Designing a minibinder against a bacterial putative acetyltransferase

A lysine projects from a strand of this bacterial putative acetyltransferase, offering a binder both a positive charge and a backbone to pair with. Nearby lie two more lysines and a patch rich in leucine and proline. All structures and binding effects described here are predictions from computer models, not measurements.

Target sequence: MVIHIIKHAEGAPGLRLLGLGPGLLPSDGLKKLQNLFNRNAFWAKDRDLKSIRKMLANSSGVISIWKNKEIIGFGRVTTDCSYRAVIWDVIVEKQYQGSGIGKLVIAEILKMKKLRQICKIYVMTTNQKDFYLQMGFKLEENQYLMIKE

Starting minibinder, 63 residues: NIKIIKIFFKKKLSEETAEDIAEKLEDTGEVDVDTIISPKRISLEIYPKKKNVVIILEFPKEN

In silico complex, binder last:
Amino acid sequence: MVIHIIKHAEGAPGLRLLGLGPGLLPSDGLKKLQNLFNRNAFWAKDRDLKSIRKMLANSSGVISIWKNKEIIGFGRVTTDCSYRAVIWDVIVEKQYQGSGIGKLVIAEILKMKKLRQICKIYVMTTNQKDFYLQMGFKLEENQYLMIKE
Amino acid sequence: NIKIIKIFFKKKLSEETAEDIAEKLEDTGEVDVDTIISPKRISLEIYPKKKNVVIILEFPKEN
């Protein structure tokens, strides 16, 4: 079985507008992505398809990993292309967790040319600290994360 | 009603070159480009912004 890495155009128009994965079959690509979120991402459950389209449209970079017409990995990044970037929603299908798919998503994001001049690339994680440390991220000790609700 | 045009090339393409081509195509302002990478092949899926056409350029992968 063969995996496909899709380095999407900005805003992921093929996936967002056409629901396409590799091989260009019309598919339920957004529904498949929604299901990946629902099964594997406690922070991303119950995102409706309209909101997922909007999320993709506003993402500067999107990586998806596919096997047998199913999405098994995903990650996105937002950036001003100059100073800062934030990685969001790194998700791997449960049966493929620990097999290097998450590492592949991060590696493909970090290789994006639009991120080469970025001073700092941020990620926030609840329970994957060691994974990101192994990928070369470090704990930020000089800034606070502030939220408004 | 989306027309798909697929062109197969014999010339091998590296991942870096595919990214450069995608960037140059996007720099025209007329298309969006997805790059699909598999063990043996690289495809550029080209979406013109104002037309219902997808153009696929498929290459053997250079390793």

The strand lysine is target K7. The binder's second strand runs alongside it, with V33, T35 and I37 making backbone hydrogen bonds to target A9, K7 and I5. Acidic residues on the binder's first helix meet target K7, K111 and K113, while its third and fourth strands face the leucine patch. Each mutant is made from, and compared with, the best design so far.

1. What does E23L+Y47E do to the starting design? The modelled interface deteriorates. In the helix, L23 touches target K113 but cannot keep the salt bridge that E23 makes. In the third strand, Y47 lies against target G14, L18 and L20, whereas E47 only grazes the patch. Losing a charge pair and placing a charge by nonpolar residues could each be costly.

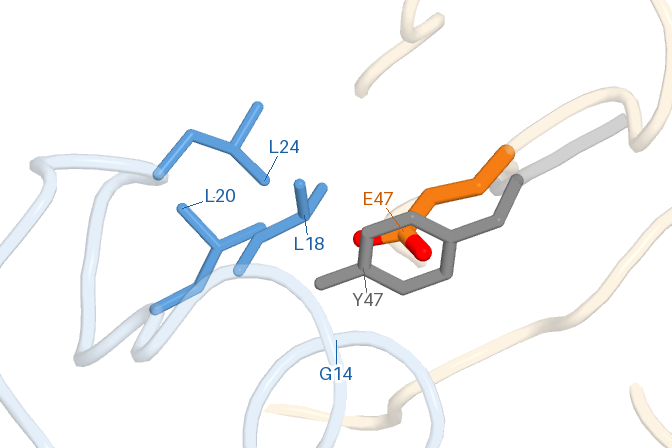
Y47E is shown with the old side chain in gray, the new one in orange, and target G14, L18, L20 and L24 in blue. In every panel, a dashed line is a polar contact in that particular model; only those that persist from model to model count as bonds in the text.

2. How does E15R+E19Q fare in the helix? The modelled interface is about the same, so the starting design stays. Binder E15 pairs with target K111 but sits near the like-charged E108; R15 pairs with E108 but sits near target K7 and K111. Q19 turns a salt bridge to target K7 into a hydrogen bond, and binder D20 loses its bridge to target K113. The gains and losses may roughly cancel.

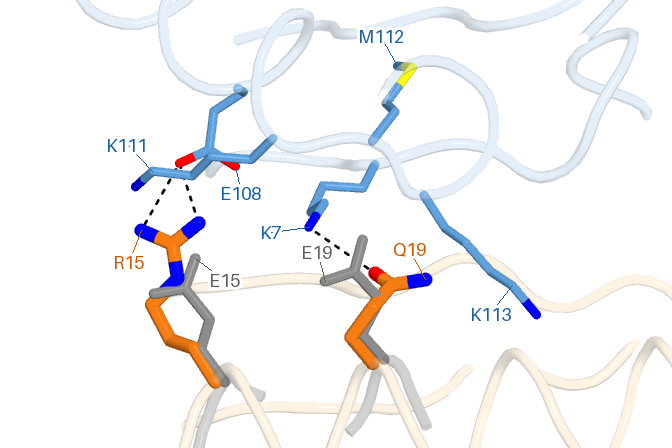
E15R+E19Q is shown with target K7, E108, K111 and K113.

3. What comes of I2M+D32E? This mutant's modelled interface deteriorates. In a loop, M2 touches target L18 just as I2 does. In the second strand, D32 rests against target A9 and P13, while the longer E32 keeps only P13. Binder S38 and Y47 gain contacts, but packing is lost against target H4, I6 and K7, which suggests a looser fit between the strands.

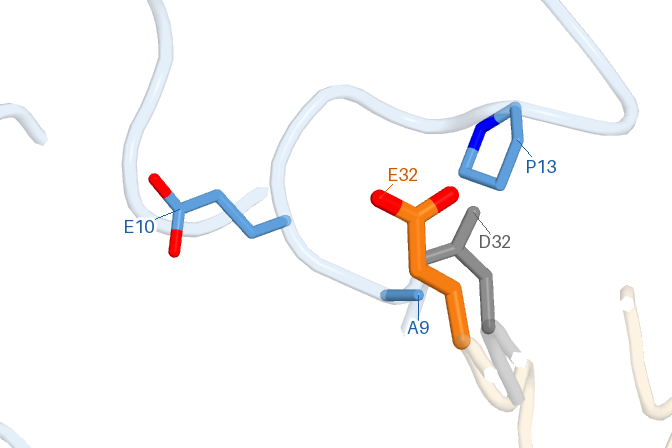
D32E appears beside target A9, E10 and P13.

4. And E26R+I37S? The modelled interface deteriorates. Helix position 26 hardly reaches the target with either side chain. S37 keeps the backbone bond to target I5 but lacks the isoleucine's contact with target K7. A lysine has a long hydrocarbon stem, and uncovering it may be the cost, though the swaps are not tested separately.

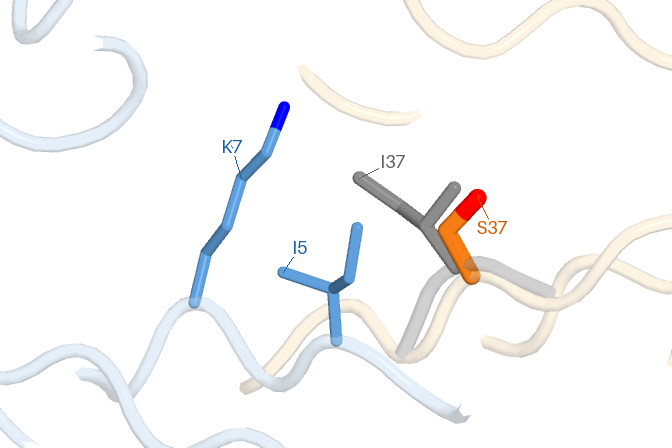
I37S is drawn with target I5 and K7.

5. What happens with I21L+E45I? The modelled interface improves, and both swaps carry forward. In the third strand, E45 merely skims the target loop from G21 to L24, whereas I45 settles against L24, a natural partner for a nonpolar side chain. Binder S38 gains a hydrogen bond to target H4 as some packing on H4 and I6 disappears. Helix position 21 has no lasting target contact before or after, so I45 is the likelier contributor, but an effect within the binder remains possible.

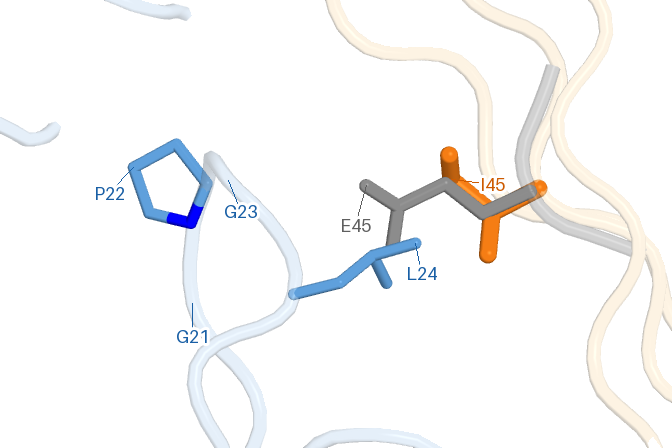
E45I is shown by target G21, P22, G23 and L24.

6. Where does E15N+D34R lead? The modelled interface deteriorates sharply. Beforehand, binder E15 lies near target E108, and D34 in the second strand touches target H8 and hydrogen-bonds to the backbone of A9. The mutant cannot be placed reliably, so its contacts are unknown. Arginine's side chain cannot accept a hydrogen bond as aspartate's does, which is one possible cause.

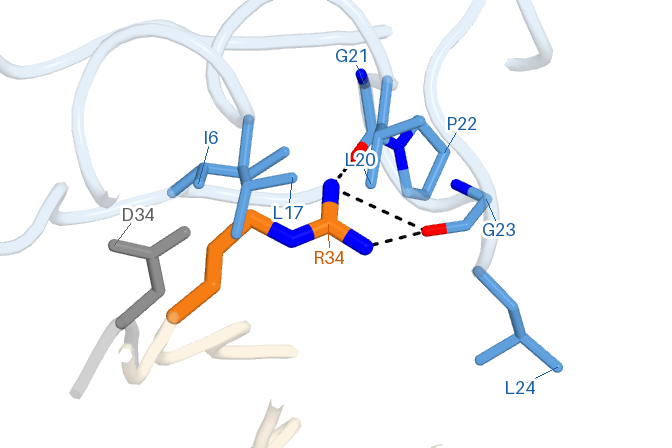
D34R is drawn with target residues including I6, L17, L20 and L24.

7. What is the effect of E19D+S38G? The modelled interface improves, making this the best design so far. The shorter D19 keeps the salt bridge to target K7 and stops touching K113. In the loop after the second strand, G38 gives up serine's hydrogen bond to target H4. Meanwhile binder E15 gains a bridge to target K7, and binder I36 meets H4. Smaller side chains may let these neighbors settle closer, but neither swap can be credited alone.

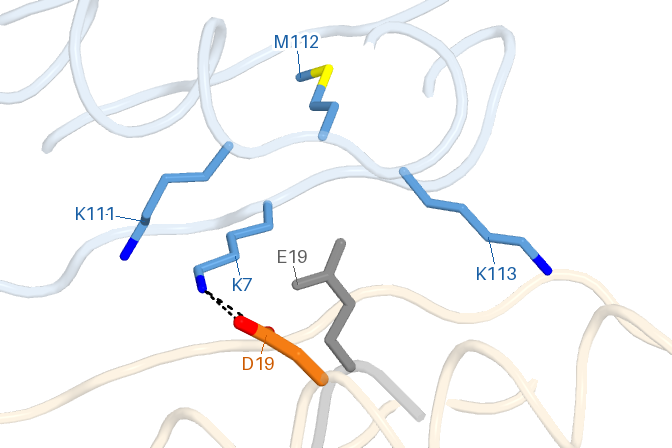
E19D appears with target K7, K111, M112 and K113.

8. How does the design respond to E23G+E26Q? Its modelled interface holds about level, and neither swap is kept. G23 loses the glutamate's packing and salt bridge with target K113, while Q26, like E26, only brushes the target near A9. The bridge from position 23 thus appears dispensable in this setting.

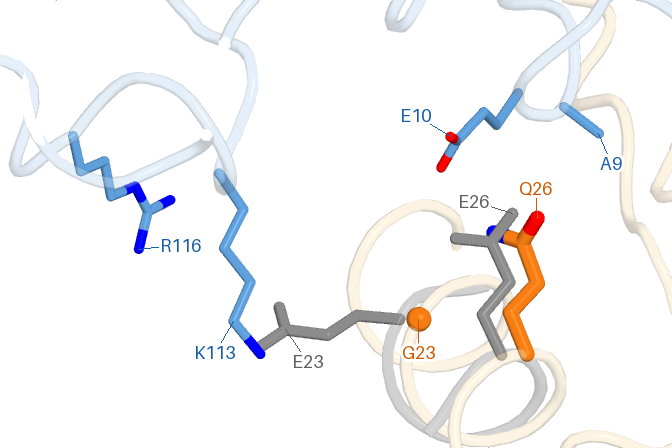
E23G+E26Q is shown with target A9, E10, K113 and R116.

9. What about D34H+I37N, both in the second strand? The modelled interface deteriorates greatly. No dependable arrangement of the complex emerges, so it is unclear what becomes of the hydrogen bonds from D34 to target A9 and from I37 to target I5. As in mutant 6, D34 is replaced, which casts suspicion on that change without clearing its companion.

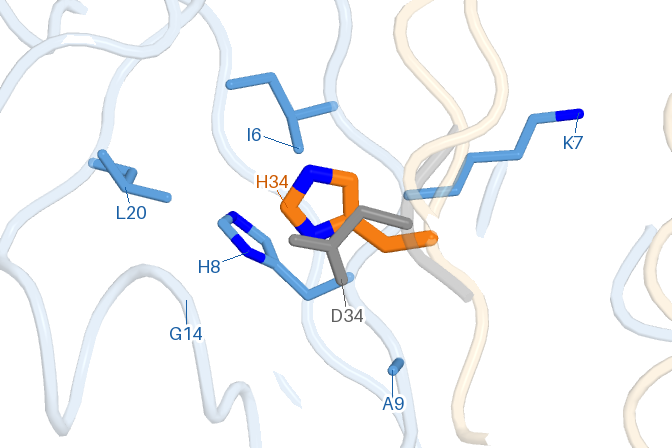
D34H is drawn among target I6, K7, H8 and A9.

10. What does D34E+I56P bring? The modelled interface deteriorates. E34 keeps the negative charge and touches target I6 and H8, but loses the hydrogen bond to A9, and binder D32 comes away from target A9 and P13. Aspartate's exact reach may therefore matter. Position 56 has no stable target contact in either design, but proline could disturb the fourth strand, where it sits.

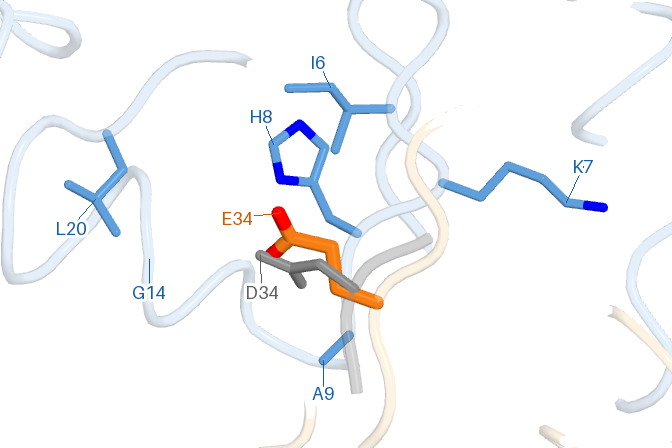
D34E is shown near target I6, K7, H8 and A9.

11. How does E15G+T35I turn out? The modelled interface is essentially unchanged, and the best design so far stands. G15 gives up salt bridges to target K7 and K111 but also escapes the like charge of E108, perhaps an even trade. In the second strand, I35 preserves both the backbone bond and the packing that T35 has with target K7.

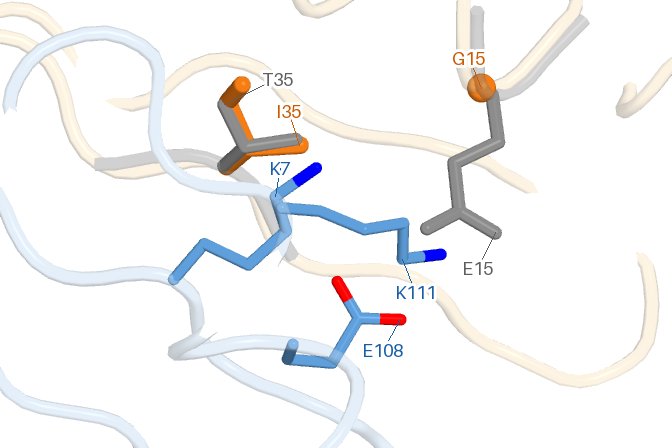
E15G+T35I appears with target K7, E108 and K111.

12. What follows from E15R+Y47F? The modelled interface again stays about level, so the pair is set aside. R15 exchanges bridges to target K7 and K111 for one to E108, and now faces those lysines with a like charge. F47 keeps the tyrosine's contact with target G14 and adds P13, which binder D32 releases. The ring seems able to serve without its hydroxyl.

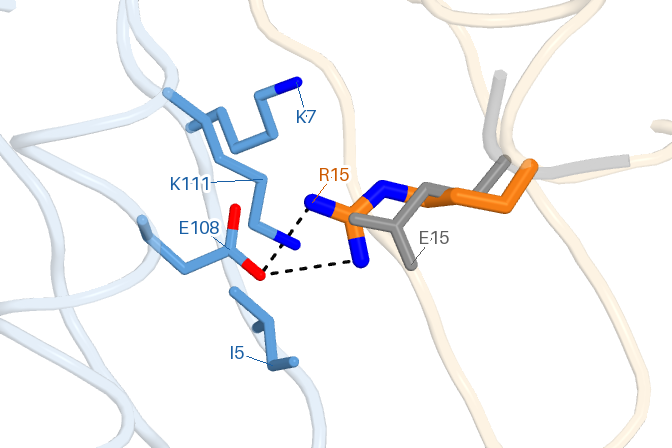
E15R is drawn with target I5, K7, E108 and K111.

13. What does K24L+I36S do? The modelled interface deteriorates severely. Binder position 24, in the helix, has no persistent target contact either way. I36 nestles against target H4, I6 and P22, whereas the small, polar S36 scarcely reaches I5 and I6. The backbone bond from binder V33 to target A9 also goes, along with some packing on target K7. Nonpolar bulk at 36 probably helps hold the strands together.

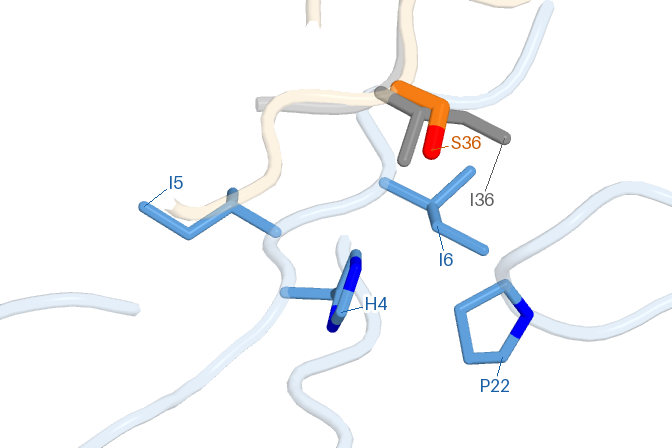
I36S is shown with target H4, I5, I6 and P22.

14. And E26I+V33I? With these swaps the modelled interface deteriorates. I26 loses the glutamate's glancing contact with target A9, and I33 keeps valine's backbone bond to it. Neighboring binder D32 no longer rests on target A9 and P13, so this end of the strand may shift. The swapped residues' own contacts explain little.

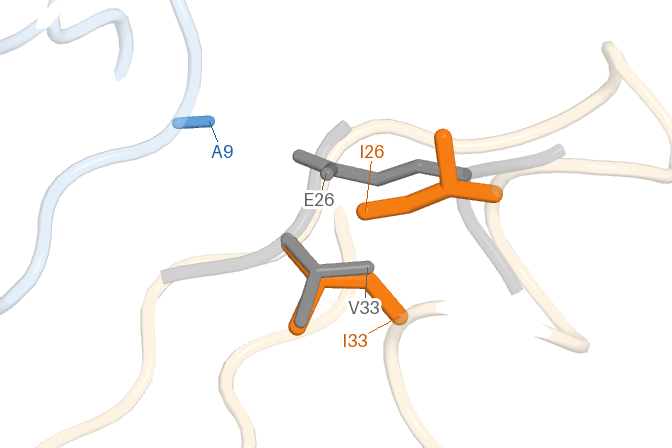
E26I+V33I appears with target A9.

15. What is the result of T35I+I36V? The modelled interface improves, and both swaps are kept. I35 retains the backbone bond and packing with target K7, V36 touches target H4, I6 and P22 just as I36 does, and binder E15 loses its packing on K7. These contacts do not account for the gain. Both new side chains suit a strand, and isoleucine may better match the lysine's stem, though T35I brings no net gain alongside E15G in mutant 11.

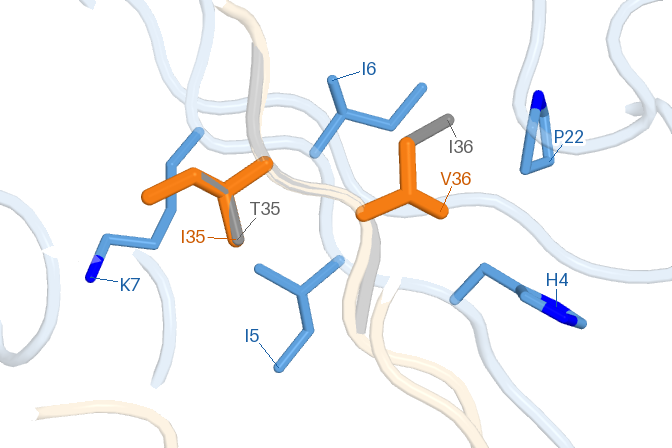
T35I+I36V is drawn with target H4, I5, I6, K7 and P22.

16. How does D32Y+Y47E fare? The modelled interface deteriorates. Y32 keeps the aspartate's contacts with target A9 and P13. Y47 touches target G14 and L18, but E47 keeps only L18, and binder V36 and P39 lose touch with target P22 and H4 respectively. Together with mutant 1, this suggests that glutamate is a poor substitute for the ring, although Y47E is never tested alone.

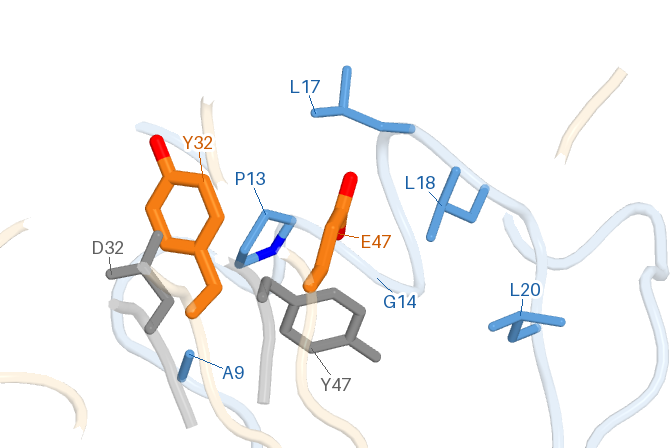
D32Y+Y47E is shown with target A9, P13, G14 and L18.

The best design overall is mutant 15, which carries E19D+I21L+T35I+I36V+S38G+E45I. Its modelled interface is greatly improved over the start and is predicted with confidence.

Final sequence: NIKIIKIFFKKKLSEETADDLAEKLEDTGEVDVDIVIGPKRISLIIYPKKKNVVIILEFPKEN

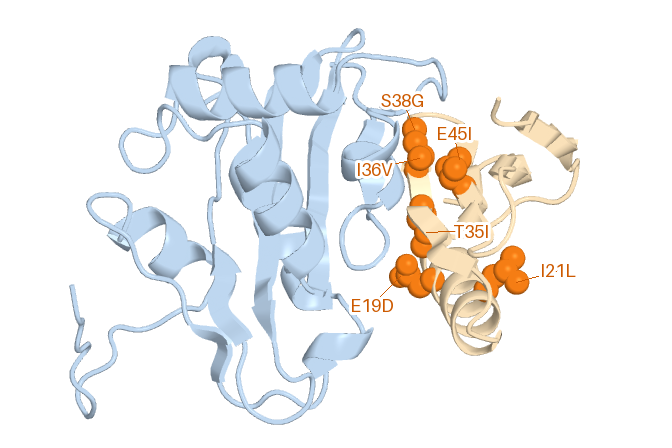
The final complex shows the target in pale blue, the binder in pale orange, and side chains that differ from the start as orange spheres.

What does this target want from a binder? The predictions favor a strand whose positions 33, 35 and 37 pair with the backbone of target A9, K7 and I5. Along it they favor aspartate at 34, bonding to the backbone of target A9, and a branched nonpolar residue at 36 against target H4, I6 and P22. The best design also has aspartate at 32, valine at 33, isoleucine at 35 and 37, and glycine at 38. Toward the leucine patch, they favor a nonpolar residue at 45 against target L24 and an aromatic ring at 47 by target G14 and L18. In the helix, aspartate at 19 pairs with target K7, while the charges at 15 and 23 appear more negotiable.

Because the swaps all come in pairs, these preferences are inferences. On that footing, the predictions argue against replacing binder D34, putting small polar residues at 36 or 37, placing glutamate at 47, or introducing proline into the fourth strand.